# Which mutations suit a minibinder against a TerB family protein?

The target is a TerB family tellurite resistance protein from Bacteroidota.

Target sequence: MKTRKFNKVIAGYHILMIISNSDGEFSPEEGLMMVDYLSESFPFNVNLDNELEELSKLPRDEYYNHFVKAMGDFYEDSTEKERIDFLNKAVKMVIADKKITVEENQFLNELFNGWDIEHLEG

Starting minibinder, the initial baseline: STPPEIVRRLERLVARVNELIAEIAAALGSASKEALRAGIKEAQKVLRKLWFLVVEAAMDGDISKAEGDRLKRIVEDRKRQIDELMRRVQ

The two are predicted to dock like this:
């Protein structure tokens, strides 16, 4: 039952996927889009295919705790600059979707609060 | 028997937050604003680590749901105390 420790790339993938698809319908197309977002911030060689499968099995009532776990793992493996850059991308992703739900906004606010970020540049 | 390492970490983080809050409160009339702000920032950092660890420990089953809920209420209470100290330091 022990959760595994995520590095910041894996944690970032889980964060973005939960924000973009809190209704539980995780698709390979969304997974590829999140890889593109992450690759703009981080060079990585991590295989993320297992992460999509893990997220697809996650019960919806566990999304919040899983999200907070990923936030914590990202926090432990990242600098403040990296967290700000990531949050900028997450905000851009949510705005570009134009289908901002209450749940998406709540998850995004958890990042601001949990990472103690009051303002984004620009 | 010895509690799991994560339970010991939780106990230490709660104690450290309590200690930091008490130190800031005792120093309100005597320490510089810079020193008080630094103490508050450290208290916020420790409280954040506590919050993340509470959620992880509950997810892992290292603490019960009831103990996780109790610790989350402690985190919320300590956040209110830190916020009040921030207002006093201005």

All structures and binding effects are predicted rather than measured, and they may be mistaken.

## Mutant 1

How is binding affected by V55→S and D60→L in the binder's second helix?

Result: Negatively, by prediction. A small hydrophobic side chain turns polar, and an acidic one turns hydrophobic. Neither the baseline nor the mutant can be placed reliably on the target, so contacts cannot explain the decline.

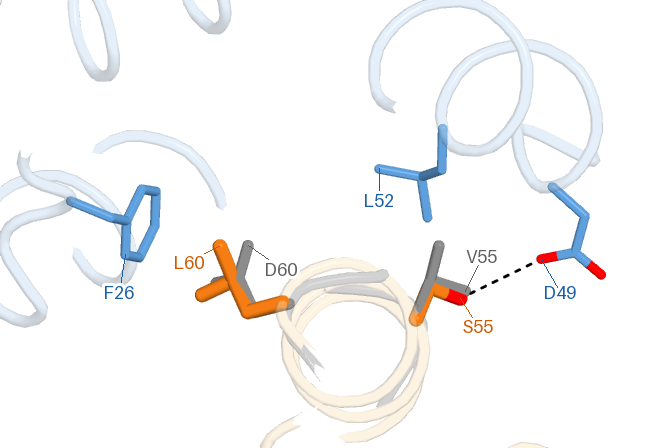
V55→S and D60→L with target F26, D49 and L52, the old binder overlaid on the new pose (old side chains gray, new ones orange, target residues blue). Dashes in these pictures mark polar contacts in a single prediction; a bond that most other predictions lack is treated as absent in the text.

## Mutant 2

If the binder carried Q44→M and D62→S, would it lose grip on the target?

Result: Yes, its grip is expected to loosen. The second helix gives up an amide capable of hydrogen bonding, and the following loop loses a negative charge. With the binding position uncertain, either could be responsible.

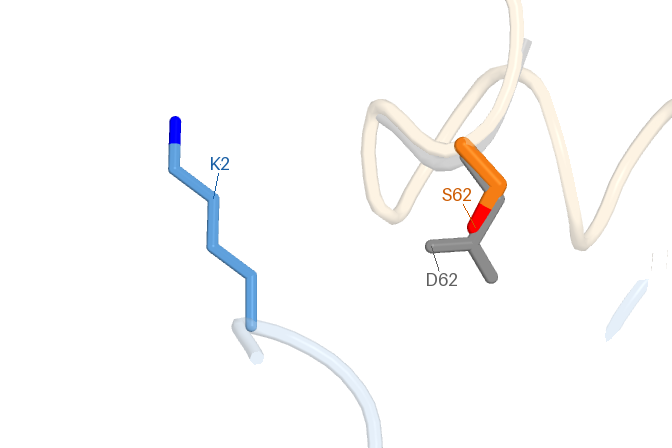
D62→S shown with target K2.

## Mutant 3

Do V55→L and D60→I, both in the binder's second helix, damage the interface?

Result: Yes, predicted binding suffers. As in mutant 1, the valine is replaced and the aspartate becomes hydrophobic. Keeping position 55 nonpolar does not rescue the pairing, though no dependable contacts show why.

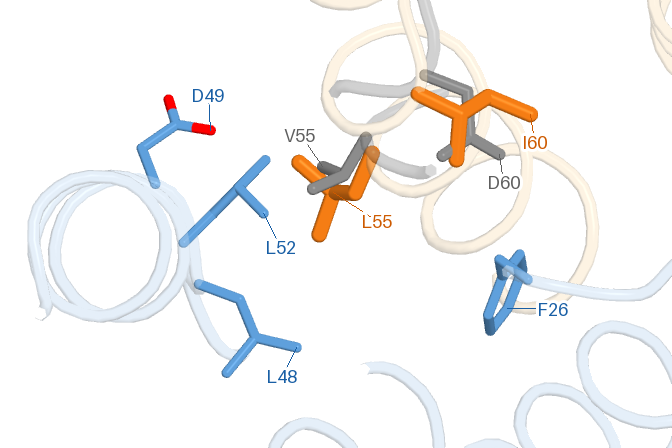
Overlay of V55→L and D60→I with target F26, L48, D49 and L52.

## Mutant 4

Would V55→E in the second helix and K72→R in the third make the binder better?

Result: Probably not; it looks worse in the prediction. Arginine preserves a positive charge, while glutamate puts an acid in place of a hydrophobic group. The latter is the bigger chemical change, but its effect is not isolated.

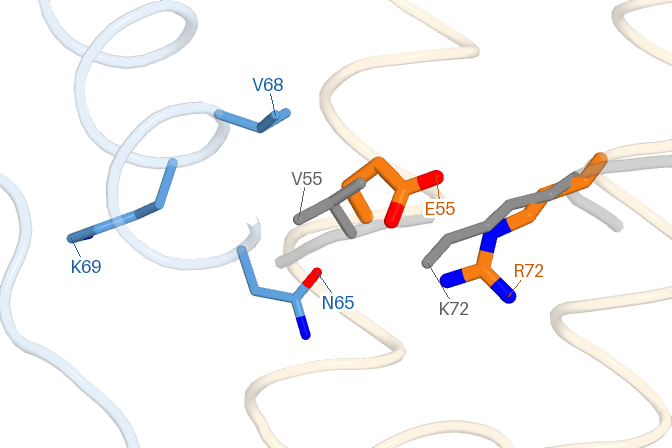
V55→E and K72→R shown with target N65, V68 and K69.

## Mutant 5

What happens to binding with E56→R in the binder's second helix and D62→Y in the adjoining loop?

Result: It is predicted to weaken. Acidic side chains give way to a basic one and an aromatic one. The lost negative charge may matter, although the modelled complex is too uncertain to confirm this.

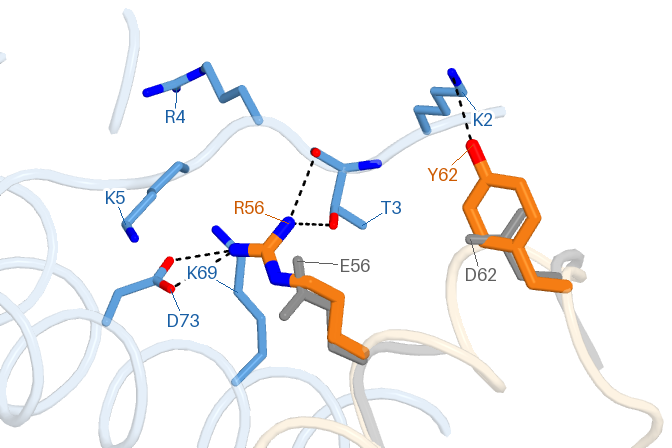
E56→R and D62→Y shown with target K2, T3, R4, K5, K69 and D73.

## Mutant 6

Would the binder's hold slacken with E19→R in its first helix and W51→E in its second?

Result: Yes, a looser hold is predicted. One mutation reverses a charge, and the other replaces a large aromatic ring with an acid. Neither can be tied to a trustworthy target contact.

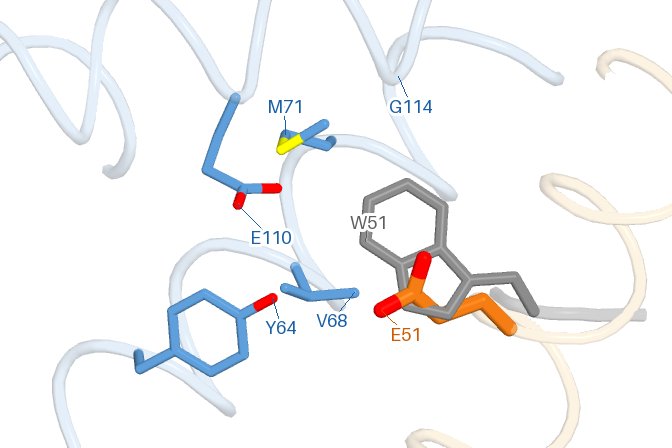
W51→E shown with target Y64, V68, M71, E110 and G114.

## Mutant 7

Does the binder mutation W51→M, on its own, harm the interface?

Result: No, computed binding holds about level. Flexible methionine keeps this second-helix site hydrophobic, which suggests that the tryptophan ring offers nothing special in this baseline. The binder's placement remains unresolved, and W51 stays.

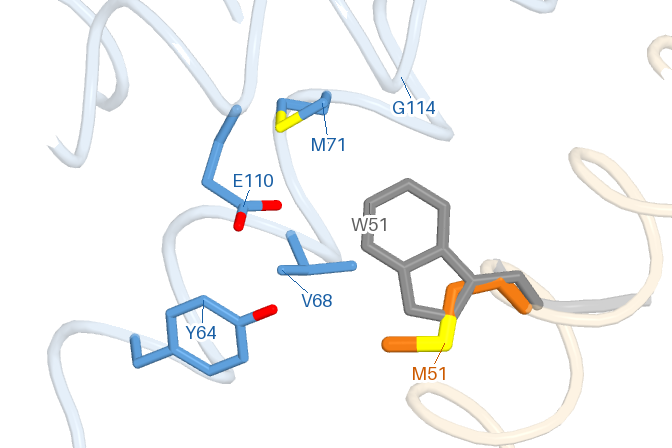
W51→M shown with target Y64, V68, M71, E110 and G114.

## Mutant 8

Would F52→Y in the second helix improve the binder?

Result: Probably not; the prediction looks much the same. Tyrosine keeps the aromatic ring and adds a hydroxyl, with no reliable sign of a partner for it. The baseline keeps F52.

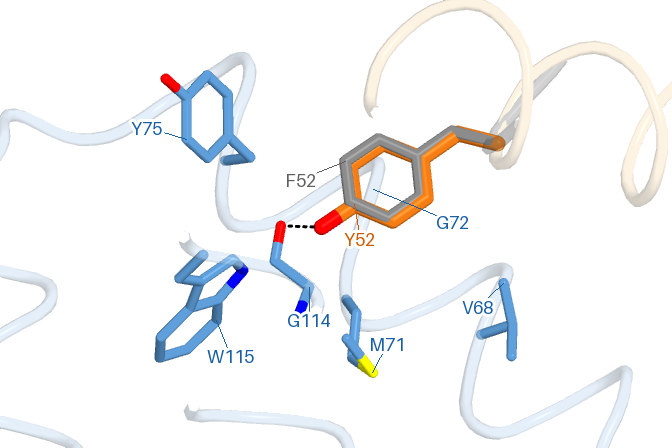
F52→Y shown with target V68, M71, G72, Y75, G114 and W115.

## Mutant 9

How does binding respond to Q44→S and E56→D in the binder's second helix?

Result: Unfavorably, as modelled. Both side chains shorten while keeping their polar or acidic character. Reduced reach is a possible cause, but there are no firm contacts to check it against.

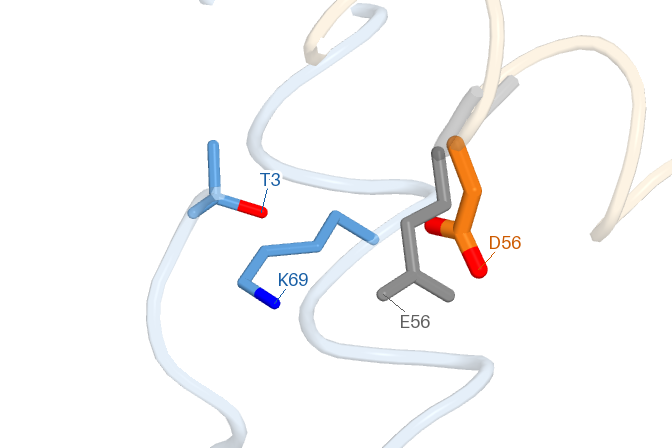
E56→D shown with target T3 and K69.

## Mutant 10

If the neighboring mutations V55→Y and E56→L were made, would the binder lose grip?

Result: Yes, its modelled grip loosens. This stretch of the second helix gains aromatic bulk and loses a charge. Every mutant that alters V55 or E56 has fared worse so far, though always with two mutations at once.

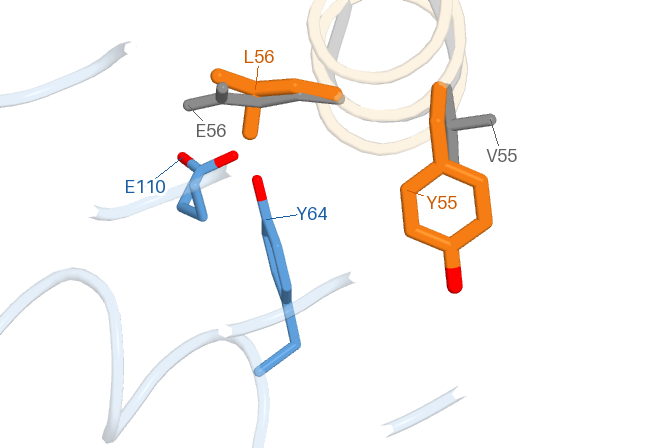
Overlay of V55→Y and E56→L with target Y64 and E110.

## Mutant 11

Can you tell whether R48→D and F52→I in the binder's second helix hurt the interface?

Result: Yes, binding is expected to suffer. A long positive side chain becomes short and negative, and a flat ring becomes a branched aliphatic group. The binder still lacks a settled position, so the cause stays open.

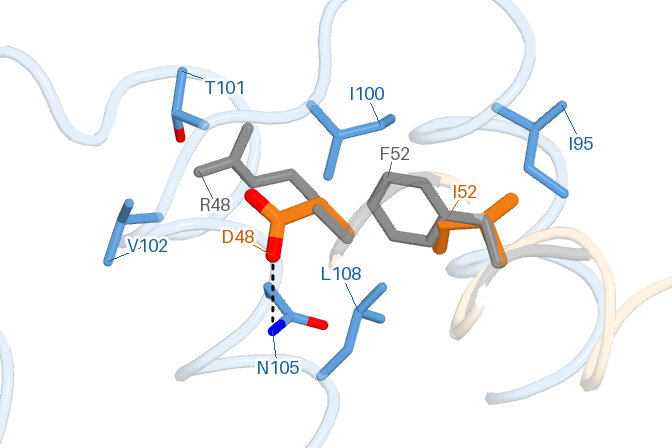
Overlay of R48→D and F52→I with target I95, I100, T101, V102, N105 and L108.

## Mutant 12

Is the binder better with M59→Q in its second helix and D62→Y in the loop?

Result: Probably not; it is predicted to be worse, and the starting design remains the baseline. Position 59 becomes polar, and the loop loses its acid. Mutants 2 and 5 also remove D62, hinting that it is useful without proving it.

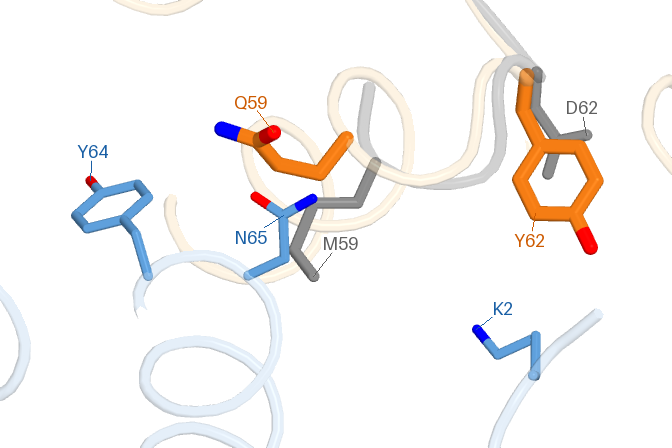
Overlay of M59→Q and D62→Y with target K2, Y64 and N65.

## Mutant 13

How is binding affected by K79→R and D83→K in the binder's third helix?

Result: Positively, by prediction, and both mutations enter the baseline. Where the earlier placement is uncertain, this mutant sits in a defined position. Binder R79 rests against target N113, and binder K83 hydrogen bonds to that same helical residue. Long side chains with hydrogen bond donors plausibly suit the asparagine's amide, although neither mutation can be credited separately.

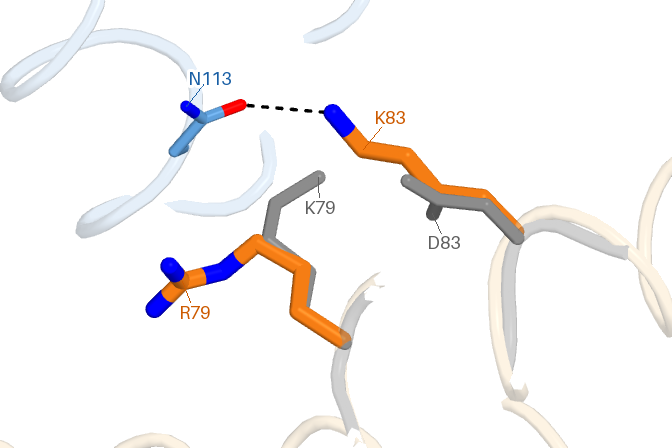
Overlay of K79→R and D83→K with target N113.

## Mutant 14

Would W51→H in the second helix cost this baseline its grip on the target?

Result: No, its predicted grip tightens greatly, and H51 is carried forward. Binder W51 lies against target V68, M71, E110 and G114. The smaller histidine keeps the V68 contact and adds a hydrogen bond to target Y64.

A compact ring with a polar partner apparently serves better than broad packing. Methionine is also smaller than tryptophan but makes little difference, and glutamate appears in a poorer double mutant. Size or polarity alone may therefore be insufficient, though both comparisons come from the earlier baseline.

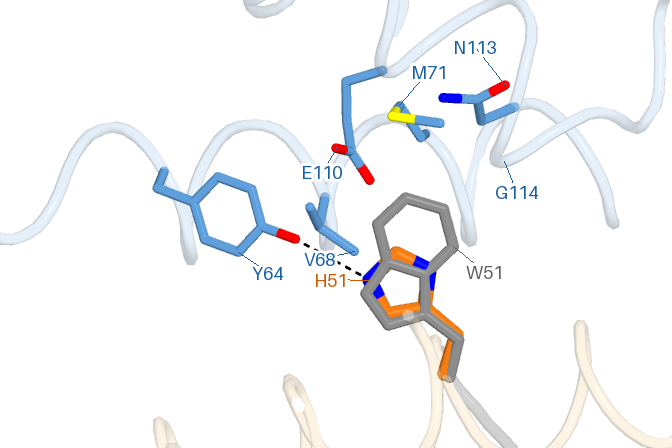
W51→H shown with target Y64, V68, M71, E110, N113 and G114.

## Mutant 15

Do E76→M and M86→K in the binder's third helix damage the interface?

Result: No, they are expected to benefit binding, and this mutant becomes the baseline. Binder M86 already touches target E118, in a loop; lysine preserves that contact and adds a salt bridge. Binder E76 has no lasting contact with the target, and its replacement only grazes target Y64 and E110.

Binder R79 also gains a salt bridge with target E110. A more positive third helix seems to complement these acidic residues, but each mutation's share is unknown.

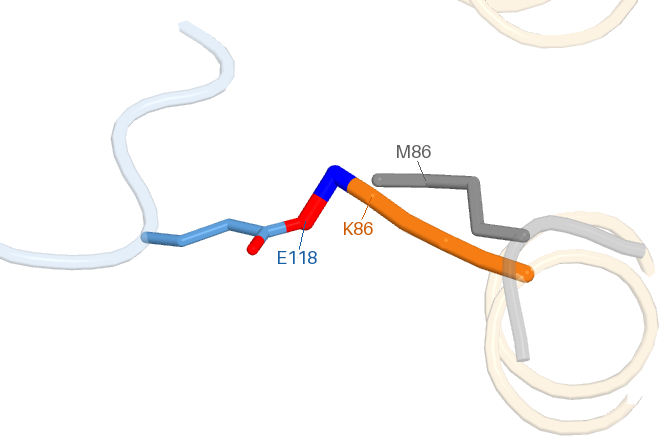
M86→K shown with target E118.

## Mutant 16

Would F52→H and A58→E in the second helix make the binder better?

Result: Probably, yes; predicted binding improves, and both are kept. Binder F52 nestles against target V68, M71, G72 and Y75. Histidine instead lies against target K69, G72 and D73, hydrogen bonding to the target's D73, E76 and K69 backbone. Binder A58 has no persistent partner, whereas E58 hydrogen bonds to target N65.

Binder E56 gains a salt bridge with target K69 but also comes near the like charge of target D73. The new polar contacts may outweigh that repulsion, and the gain belongs to the pair.

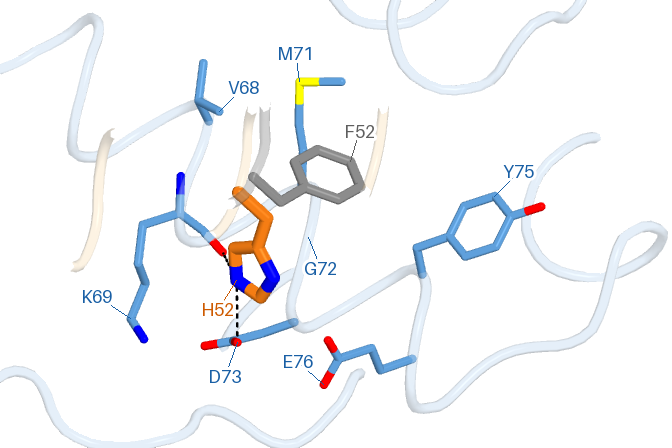
F52→H shown with target V68, K69, M71, G72, D73, Y75 and E76.

## Which design comes out best?

Mutant 16 ranks far above the start, with a confidently predicted interface. It carries W51→H, F52→H, A58→E, E76→M, K79→R, D83→K and M86→K.

Final sequence: STPPEIVRRLERLVARVNELIAEIAAALGSASKEALRAGIKEAQKVLRKLHHLVVEAEMDGDISKAEGDRLKRIVMDRRRQIKELKRRVQ

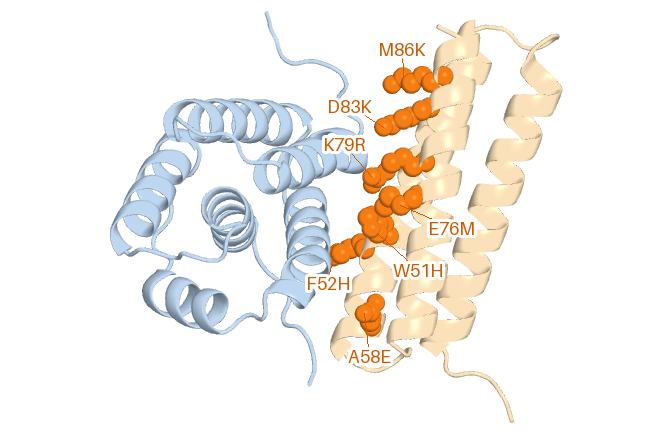
The whole final complex, with the target pale blue, the binder pale orange and side chains that differ from the start as orange spheres.

## What does this target want from a binder?

The predictions favor compact, hydrogen bonding rings at binder positions 51 and 52, facing the target helix that bears Y64 through E76. H51 has the clearest support, since it is tested alone. Nearby, hydrophobic V55 and M59 on the binder fit against target N65 and K69, while binder E58 and K72 hydrogen bond to N65.

They also favor complementary charges. Long basic side chains at binder positions 48, 79 and 86 pair with target D116, E110 and E118, respectively, and acids at 56 and 62 pair with target K69 and K2. Binder Q44, D60 and K83 add hydrogen bonds to target D116, T3 and N113, in that order.

The predictions argue against replacing binder V55, making D60 hydrophobic, shortening or removing the acid at 56, removing the acid at 62, or reversing the charge at 48. These cautions are tentative, because each comes from paired mutations in binders of uncertain placement.